# Substitutions in a nanobody against a Marinitoga thioesterase-like protein

The target was a fluoroacetyl-CoA-specific thioesterase-like domain-containing protein from Marinitoga, possibly a single domain of it. The binder was a 120-residue nanobody (VHH).

Target sequence: MMEVSWGKVKELEGKEFNYSFNVNDEGFLWSEKEDYKNFNLLSTTALLEELFRASTELLEPYIPNHVAVVSSARINHIAPTPYGFKVFMKIKVIYVKENKIKFFAEVYDEMEKIAEAEFKKVIVNRIALKRRTNEKSSKII

Starting nanobody: QVQLVESGGGMVQPGGSLRLSCAASGFTIDFSGMSWVRRAPGKGPEWVSTIRAFSVKIDYADSVKGRFTISRDNAKNTLYLQMNSLKPEDTALYYCAKGEGSWDDAYYYWGQGTQVTVSS

Predicted structure:
Amino acid sequence: MMEVSWGKVKELEGKEFNYSFNVNDEGFLWSEKEDYKNFNLLSTTALLEELFRASTELLEPYIPNHVAVVSSARINHIAPTPYGFKVFMKIKVIYVKENKIKFFAEVYDEMEKIAEAEFKKVIVNRIALKRRTNEKSSKII
Amino acid sequence: QVQLVESGGGMVQPGGSLRLSCAASGFTIDFSGMSWVRRAPGKGPEWVSTIRAFSVKIDYADSVKGRFTISRDNAKNTLYLQMNSLKPEDTALYYCAKGEGSWDDAYYYWGQGTQVTVSS
């Protein structure tokens, strides 16, 4: 229906956005082993997922019929966050180059900075992505 | 560099009021949990109050509940402690504090403190 607003996506460059989530579900907890849940701490993987989710919410209005897939990510998870805390994410769009976007995030819990991350997304057409994966699955030559 | 500078202390009579200030630099005060801690003569440090980042939670020691109010002014990057109904046992050197932690350790930044003396 609508085309990608590449100009509006480009205008995100240099801007900073704030997001938050609550550590209010066992799905957020560190659980690489079952007994690690007893620490009641936010997992690094849940934190990354929330960062990616926030960037999706940011981009979604401008990229109809497209998705932004994560192509790279780096995180320094600096400090623990207990269950029940709120987490605040400051996400800056570092650059927009064609269909590629780089983000930098500073992450805080209710008491202190807990992480820094940078990640890249590539904006791709939904149909093209589905076709690519179907072709790989079908073993068509 | 993180710096904290307390001010607003003084001498007051019992039942009086004071407002302490803590000017912060080197970080954005709204993004950090901040605490007031006091040290009475001959005693160890006593936690008074904490305001969490973005003011999502405020806690007080039982000894000051209903009398003291912690707050901050983000535009001035300044923390406050409004102290009402002061008692002689509130006499202490008051510090503001900011933590900076890792997975297994924490470091605290403190100011020089501001003296509060409550006496007749």
């Amino acid at each position: 229906m609508m085309e990608v607003s590449w100009g509006k996506v480009k205008e995100l460059e240099g801007k900073e956005f704030n997001y938050s989530f609550n550590v209010n579900d066992e799905g957020f907890l560190w659980s690489e082993k079952e007994d690690y849940k007893n620490f009641n701490l936010l997992s690094t993987t849940a934190l990354l997922e929330e960062l990616f989710r926030a960037s999706t919410e940011l981009l979604e209005p401008y990229i109809p019929n497209h998705v932004a897939v994560v192509s790279s990510a780096r995180i320094n998870h600096i400090a623990p966050t207990p269950y029940g805390f709120k987490v605040f994410m400051k996400i800056k769009v570092i650059y927009v180059k064609e269909n590629k976007i780089k983000f930098f995030a500073e992450v805080y819990d209710e008491m202190e900075k807990i992480a820094e991350a940078e990640f890249k997304k590539v904006i791709v057409n939904r149909i093209a992505l589905k076709r690519r994966t179907n072709e790989k699955s079908s073993k068509i030559i | 560099q993180v710096q904290l500078v307390e001010s607003g202390g003084g001498m007051v009579q019992p039942g009086g009021s004071l407002r302490l200030s803590c000017a912060a630099s080197g970080f954005t005060i709204d993004f950090s949990g901040m605490s007031w801690v006091r040290r009475a003569p001959g005693k160890g440090p006593e936690w008074v109050s904490t305001i969490r980042a973005f003011s999502v939670k405020i806690d007080y020691a039982d000894s000051v509940k209903g009398r003291f109010t912690i707050s901050r002014d983000n535009a001035k990057n300044t923390l406050y402690l409004q102290m009402n109904s002061l008692k002689p046992e509130d006499t202490a050197l008051y510090y503001c504090a900011k933590g900076e932690g890792s997975w297994d350790d924490a470091y605290y930044y403190w100011g020089q403190g501001t003296q509060v003396t409550v006496s007749s």

The site comprised target strand residues H77, F85, F88, K90 and Y108, along with loop residues L41, I78 to P80 and D109 to K113. In the starting model, the nanobody's CDR1 lay against K90, Y108 and M111, its CDR2 covered F85, F88, E110 and M111, and its CDR3 reached E112 and the stretch from H77 to P80. Numbering is sequential along each chain and follows no antibody scheme.

The structures and binding effects described here may be plausible, but all were computed and none was measured. Each round made one or more substitutions in the template, meaning the best design up to that point.

## CDR1 and CDR2 beside target E110 and M111

Round 1 made S32A in CDR1, and predicted affinity was essentially unchanged. Serine had only grazed target M111, and alanine did the same, which suggests that the hydroxyl contributed little. The starting design remained the template.

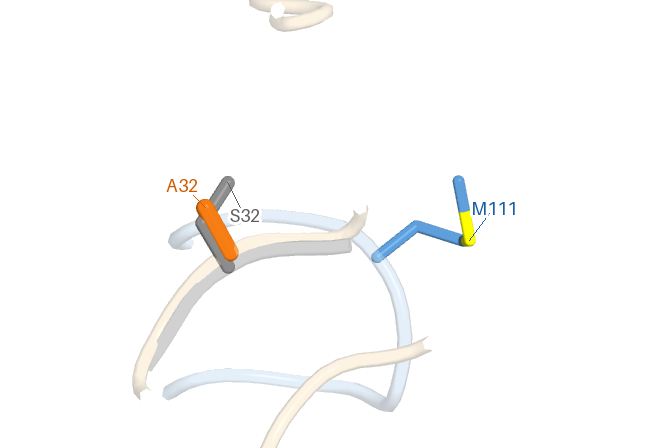
S32A is shown beside target M111, with the old side chain in gray, the new one in orange and the target in blue. Dashes in these pictures mark polar contacts in a single prediction; some don't hold up in repeat predictions, and the text doesn't count them.

Round 2 combined R52K and A53Y in CDR2, and the variant was predicted to bind far more weakly. Binder R52 had formed a salt bridge with target E110 while lying against F85, E110 and M111. Binder A53 had also rested on E110, sharing a backbone-to-backbone hydrogen bond with it.

The variant could not be placed reliably on the target. Lysine keeps the charge but lacks arginine's reach and flat guanidinium group, and tyrosine needs much more room than alanine. Either could have been responsible, and neither was kept.

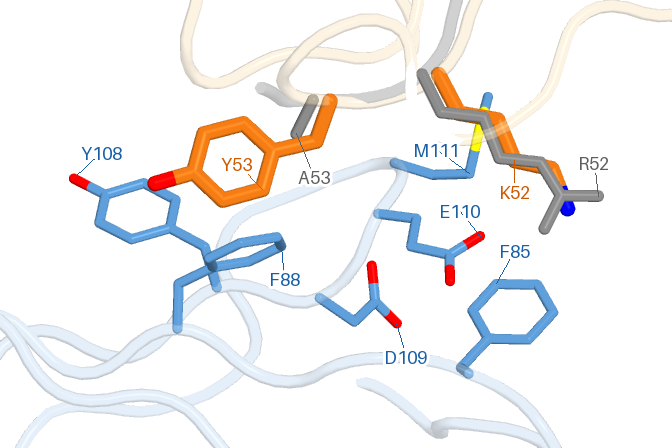
R52K and A53Y are shown among target F85, F88, Y108, D109, E110 and M111.

## CDR3 along target H77 to P80, and CDR2 at E110

Round 3 tried S102Y in CDR3, which came out about level with the template in the prediction. Serine had skimmed target I78, A79 and P80, whereas tyrosine settled against I78. The closer contact brought no evident benefit, so S102 stayed.

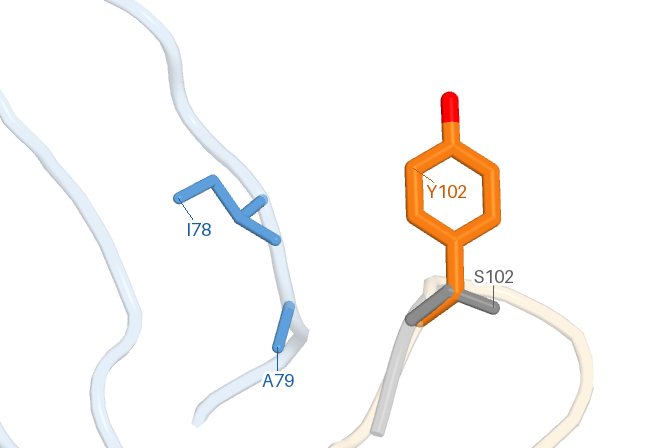
S102Y is shown next to target I78 and A79.

In round 4, R52L gave a much lower predicted affinity. No dependable binding arrangement emerged, so the leucine's contacts could not be read. Leucine might in principle suit the nonpolar target residues F85 and M111, but it cannot pair with the carboxylate of E110. Losing that salt bridge was a likely cost, and the template kept R52.

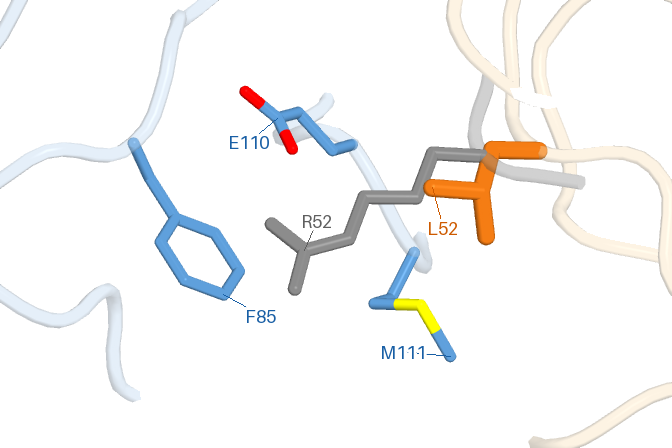
R52L is shown with target F85, E110 and M111.

Round 5 introduced S102N and was computed to be roughly neutral. Like serine, asparagine made only glancing contact with target I78, A79 and P80. One small polar side chain apparently served as well as the other, and the template was unchanged.

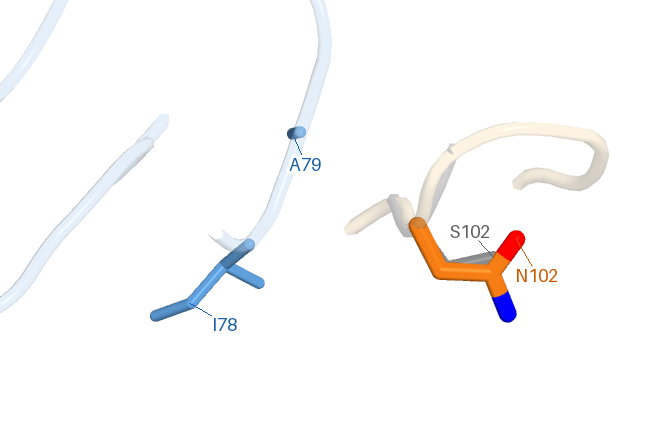
S102N is shown alongside target I78 and A79.

Round 6 made W103D, which came out far behind in the prediction. The binder's tryptophan had stretched across target H77, I78, A79 and P80 and hydrogen-bonded to the backbone of H77. With aspartate, the nanobody's position on the target was uncertain. An indole offers both a broad nonpolar face and an NH donor, and a short, charged aspartate probably failed to replace either. W103 was retained.

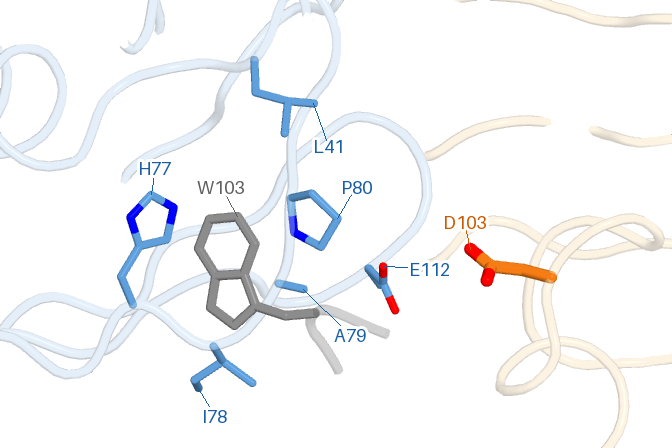
W103D is shown with the variant laid onto the earlier design's pose, near target L41, H77, I78, A79, P80 and E112.

Round 7 tested R52W, and the substitution was computed to be highly unfavorable. The arginine's contacts with target F85, E110 and M111 gave way to a model too uncertain to interpret. Tryptophan is large and flat but uncharged, so bulk alone seemed insufficient. All the variants at this position were consistent with a need for arginine's charge and shape together, although lysine was tested only alongside A53Y. The template stayed as it was.

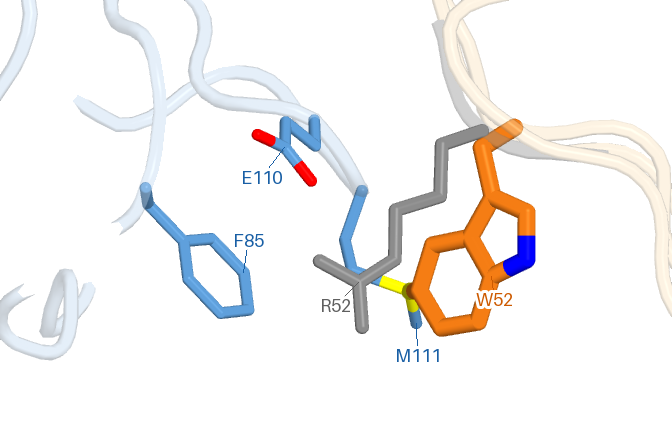
R52W is shown against target F85, E110 and M111.

## CDR3 facing target E112

Round 8 made G101S, and the variant was predicted to bind far more tightly. Glycine had hydrogen-bonded to target E112 through its backbone. Serine preserved that bond and added one from its side chain to the same residue. Elsewhere, binder F54 gained contact with target Y108, while binder T50 drew away from M111 and binder W103 from I78.

A small hydroxyl is a good partner for a glutamate, especially when the backbone already holds it nearby. That plausibly explained the gain, though the shifts elsewhere may have contributed. The G101S variant became the template.

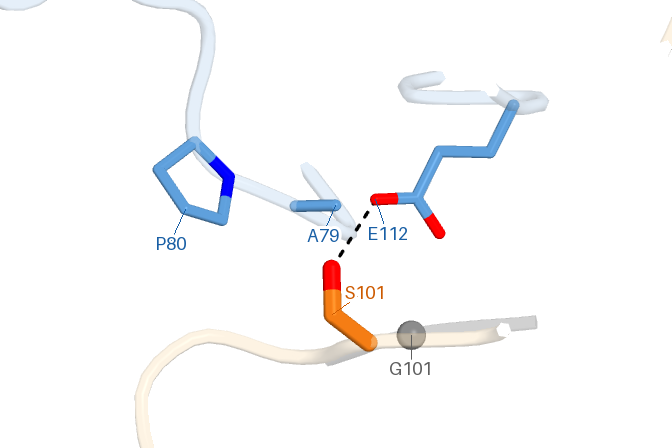
G101S is shown with target A79, P80 and E112.

In round 9, E100R lowered predicted affinity. Both the old glutamate and the new arginine only brushed target E112. Reversing a charge near an acidic residue can look attractive, but no salt bridge formed, and the contacts did not explain the decline. The binder kept E100.

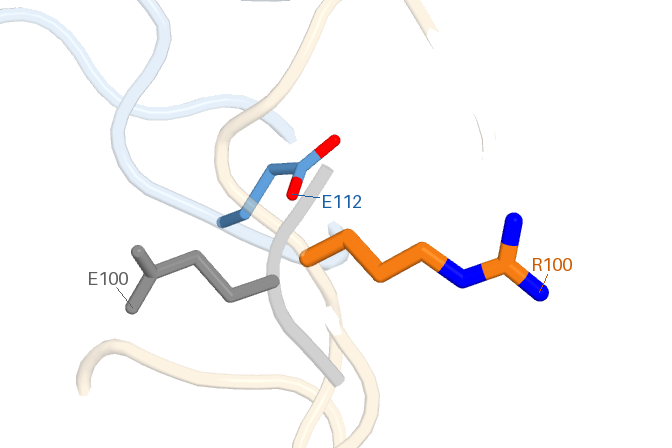
E100R is shown near target E112.

## CDR1 against target K90 and Y108

Round 10 introduced F31H, which came out ahead in the prediction. Phenylalanine had leaned on target K90 and Y108. Histidine held both contacts and also hydrogen-bonded to Y108. A ring with polar nitrogens seemed the better match for this partly polar patch, since it can lie against a tyrosine and bond with it too. H31 joined S101 in the template.

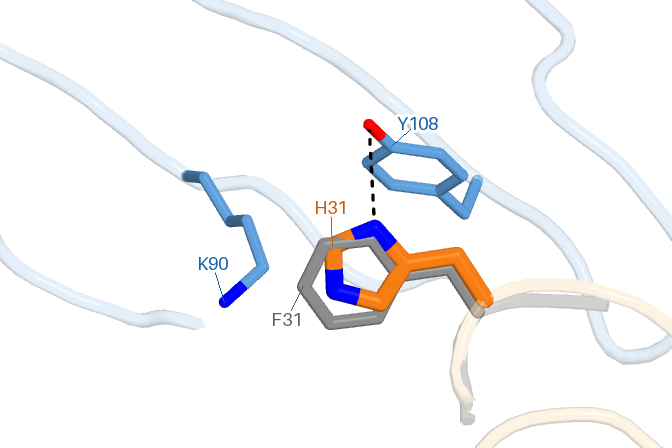
F31H is shown beside target K90 and Y108.

Round 11 paired H31F with S32N, and the variant was predicted to bind more weakly. The restored phenylalanine still met target K90 and Y108 but lacked the hydrogen bond. Binder N32 lightly touched target M111, E112 and K113, where serine had reached only M111, and binder F54 lost contact with Y108. The result agreed with the preceding round's preference for histidine, though a separate effect of S32N could not be excluded. Neither substitution was carried forward.

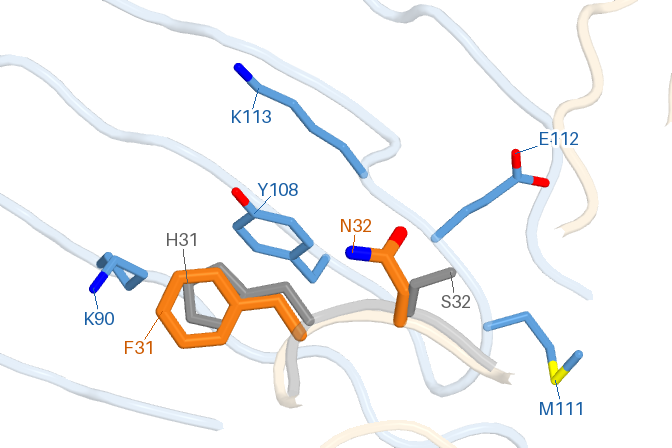
H31F and S32N are shown with target K90, Y108, M111, E112 and K113.

## The nonpolar surfaces at target I78 and F88

Round 12 tried S102I in CDR3, and predicted affinity was far lower. Serine had been in marginal contact with target I78, A79 and P80, and isoleucine was in similarly marginal contact with I78 and P80. So small a difference did not account for the result.

Size alone was an unlikely cause, since tyrosine had been tolerated, as had asparagine. Isoleucine's branching next to the backbone, or its lack of a polar group, may have suited the loop poorly. Those earlier variants also predated G101S, so the context differed. The template kept S102.

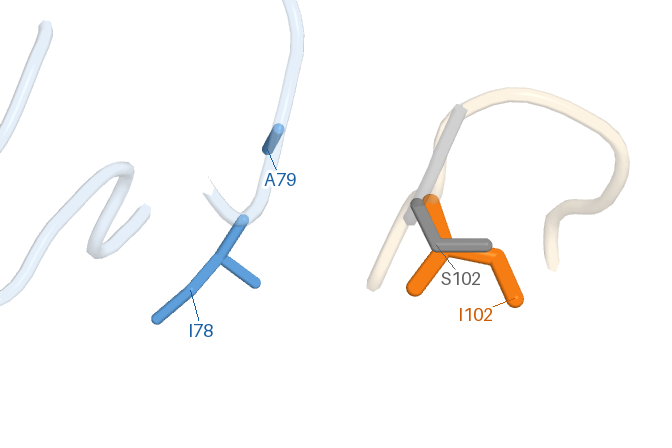
S102I is shown next to target I78 and A79.

Round 13 made F54T in CDR2, which was computed to be strongly unfavorable. The binder's phenylalanine had nestled against target F88 and Y108, whereas threonine hardly reached F88 and no longer met Y108. Binder V56 also lost contact with F88, and binder H31 with K90. The ring probably both covered this aromatic patch and helped seat other binder residues around it. F54 was retained.

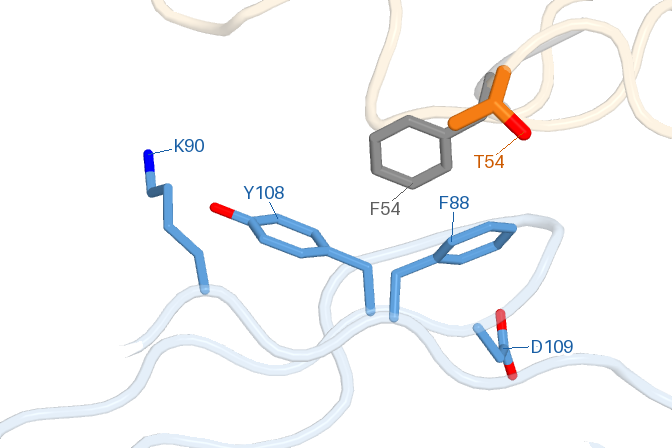
F54T is shown among target F88, K90, Y108 and D109.

## CDR1 at target M111, with CDR3 alongside

Round 14 combined G33Y and S101M, and the pair came out behind in the prediction. Binder Y33 kept glycine's backbone-to-backbone hydrogen bond with target M111 and added packing against that residue. Binder M101 reached target P80 and kept its backbone bond to E112, but the serine's side-chain bond was gone. Binder A53 gained contact with M111, while binder R52 lost it and binder H31 parted from K90.

The missing hydroxyl or the bulk of tyrosine could have outweighed the added nonpolar contact, but the round did not separate them. The template was unchanged.

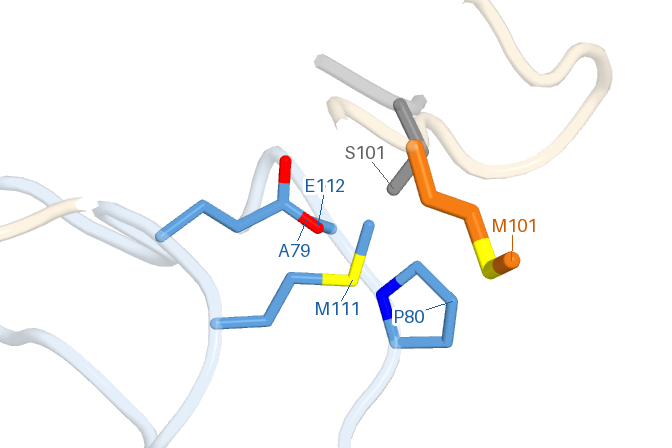
S101M is shown with target A79, P80, M111 and E112.

Round 15 combined G33A and S102N, and predicted affinity was higher. Alanine preserved the backbone bond to target M111 and brought a methyl group against it. Asparagine, like serine, stayed at the fringe of target I78, A79 and P80, while binder W103 regained contact with I78.

S102N alone had been neutral in round 5, which makes the alanine's packing a tempting explanation. That test used an earlier template, however, and G33A was never tried alone, so the gain belonged to the pair. Both entered the template.

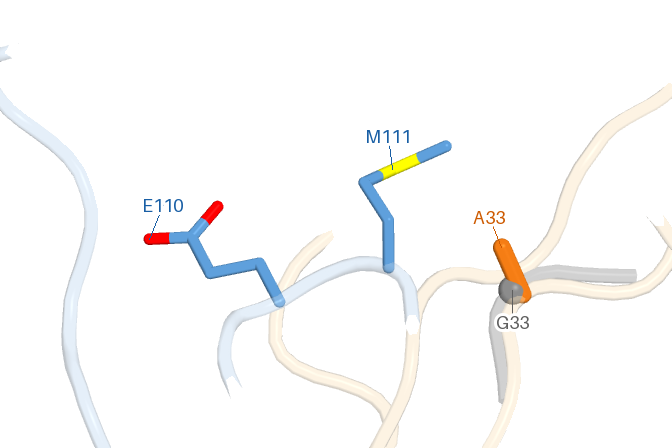
G33A is shown beside target E110 and M111.

Round 16 made W103V, and the variant was predicted to bind much more weakly. Tryptophan had covered target H77 to P80 and bonded to the H77 backbone, but valine found no lasting contact with the target. Binder S101 also lost its backbone and side-chain bonds to E112, although binder E100 gained contact with M111. Together with W103D, this suggested that the position needed the indole's reach, and perhaps its NH, whether the smaller replacement was charged or nonpolar. The template kept W103.

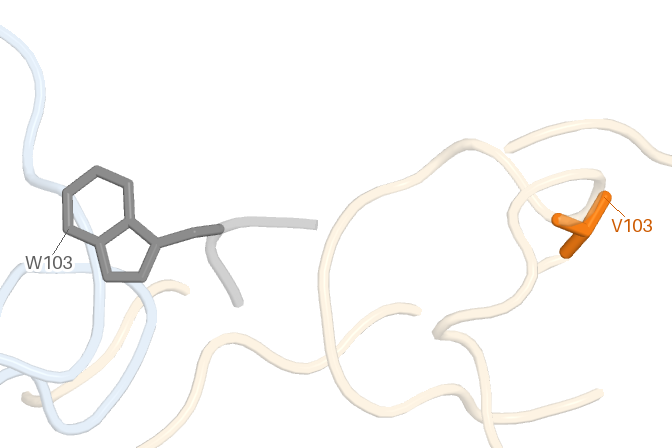
W103V is shown with the old binder laid onto the new pose and no target residue near enough to draw.

## What this target wants from a binder

The best design overall came from round 15 and carried F31H, G33A, G101S and S102N. It was predicted to bind far more tightly than the starting nanobody, and its interface was modelled with confidence.

Final nanobody: QVQLVESGGGMVQPGGSLRLSCAASGFTIDHSAMSWVRRAPGKGPEWVSTIRAFSVKIDYADSVKGRFTISRDNAKNTLYLQMNSLKPEDTALYYCAKGESNWDDAYYYWGQGTQVTVSS

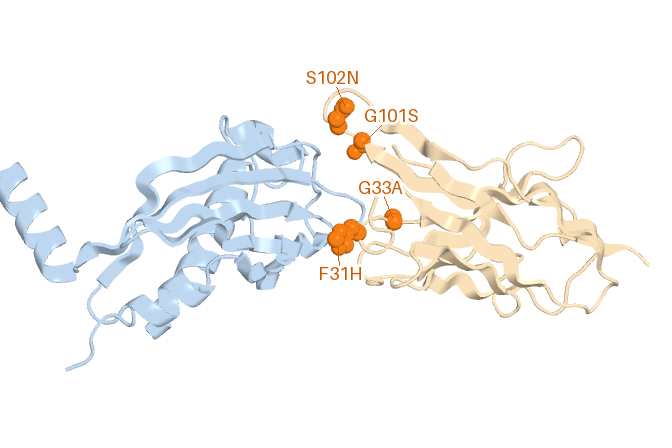
The whole final complex is shown with the target in pale blue, the binder in pale orange and the side chains that differ from the start as orange spheres.

The predictions favored an interface carried by large side chains at binder positions 52, 54 and 103. Arginine at 52 paired with target E110, phenylalanine at 54 covered F88 and Y108, and tryptophan at 103 lay along H77 to P80. Binder V56 added contact with F88 and E110 but was never varied.

Around those anchors, the predictions favored modest side chains that added an interaction while preserving those the position already made: serine at 101 bonding to target E112, and histidine at 31 bonding to Y108. Alanines at binder positions 33 and 53 made backbone hydrogen bonds with target M111 and E110, with A33 favored in combination with N102.

The changes to avoid, as predicted, were replacing R52, shrinking F54 or W103, and placing arginine at 100 or isoleucine at 102. Tyrosine at 33 or 53 and methionine at 101 also deserve caution, though each was tested only as part of a pair.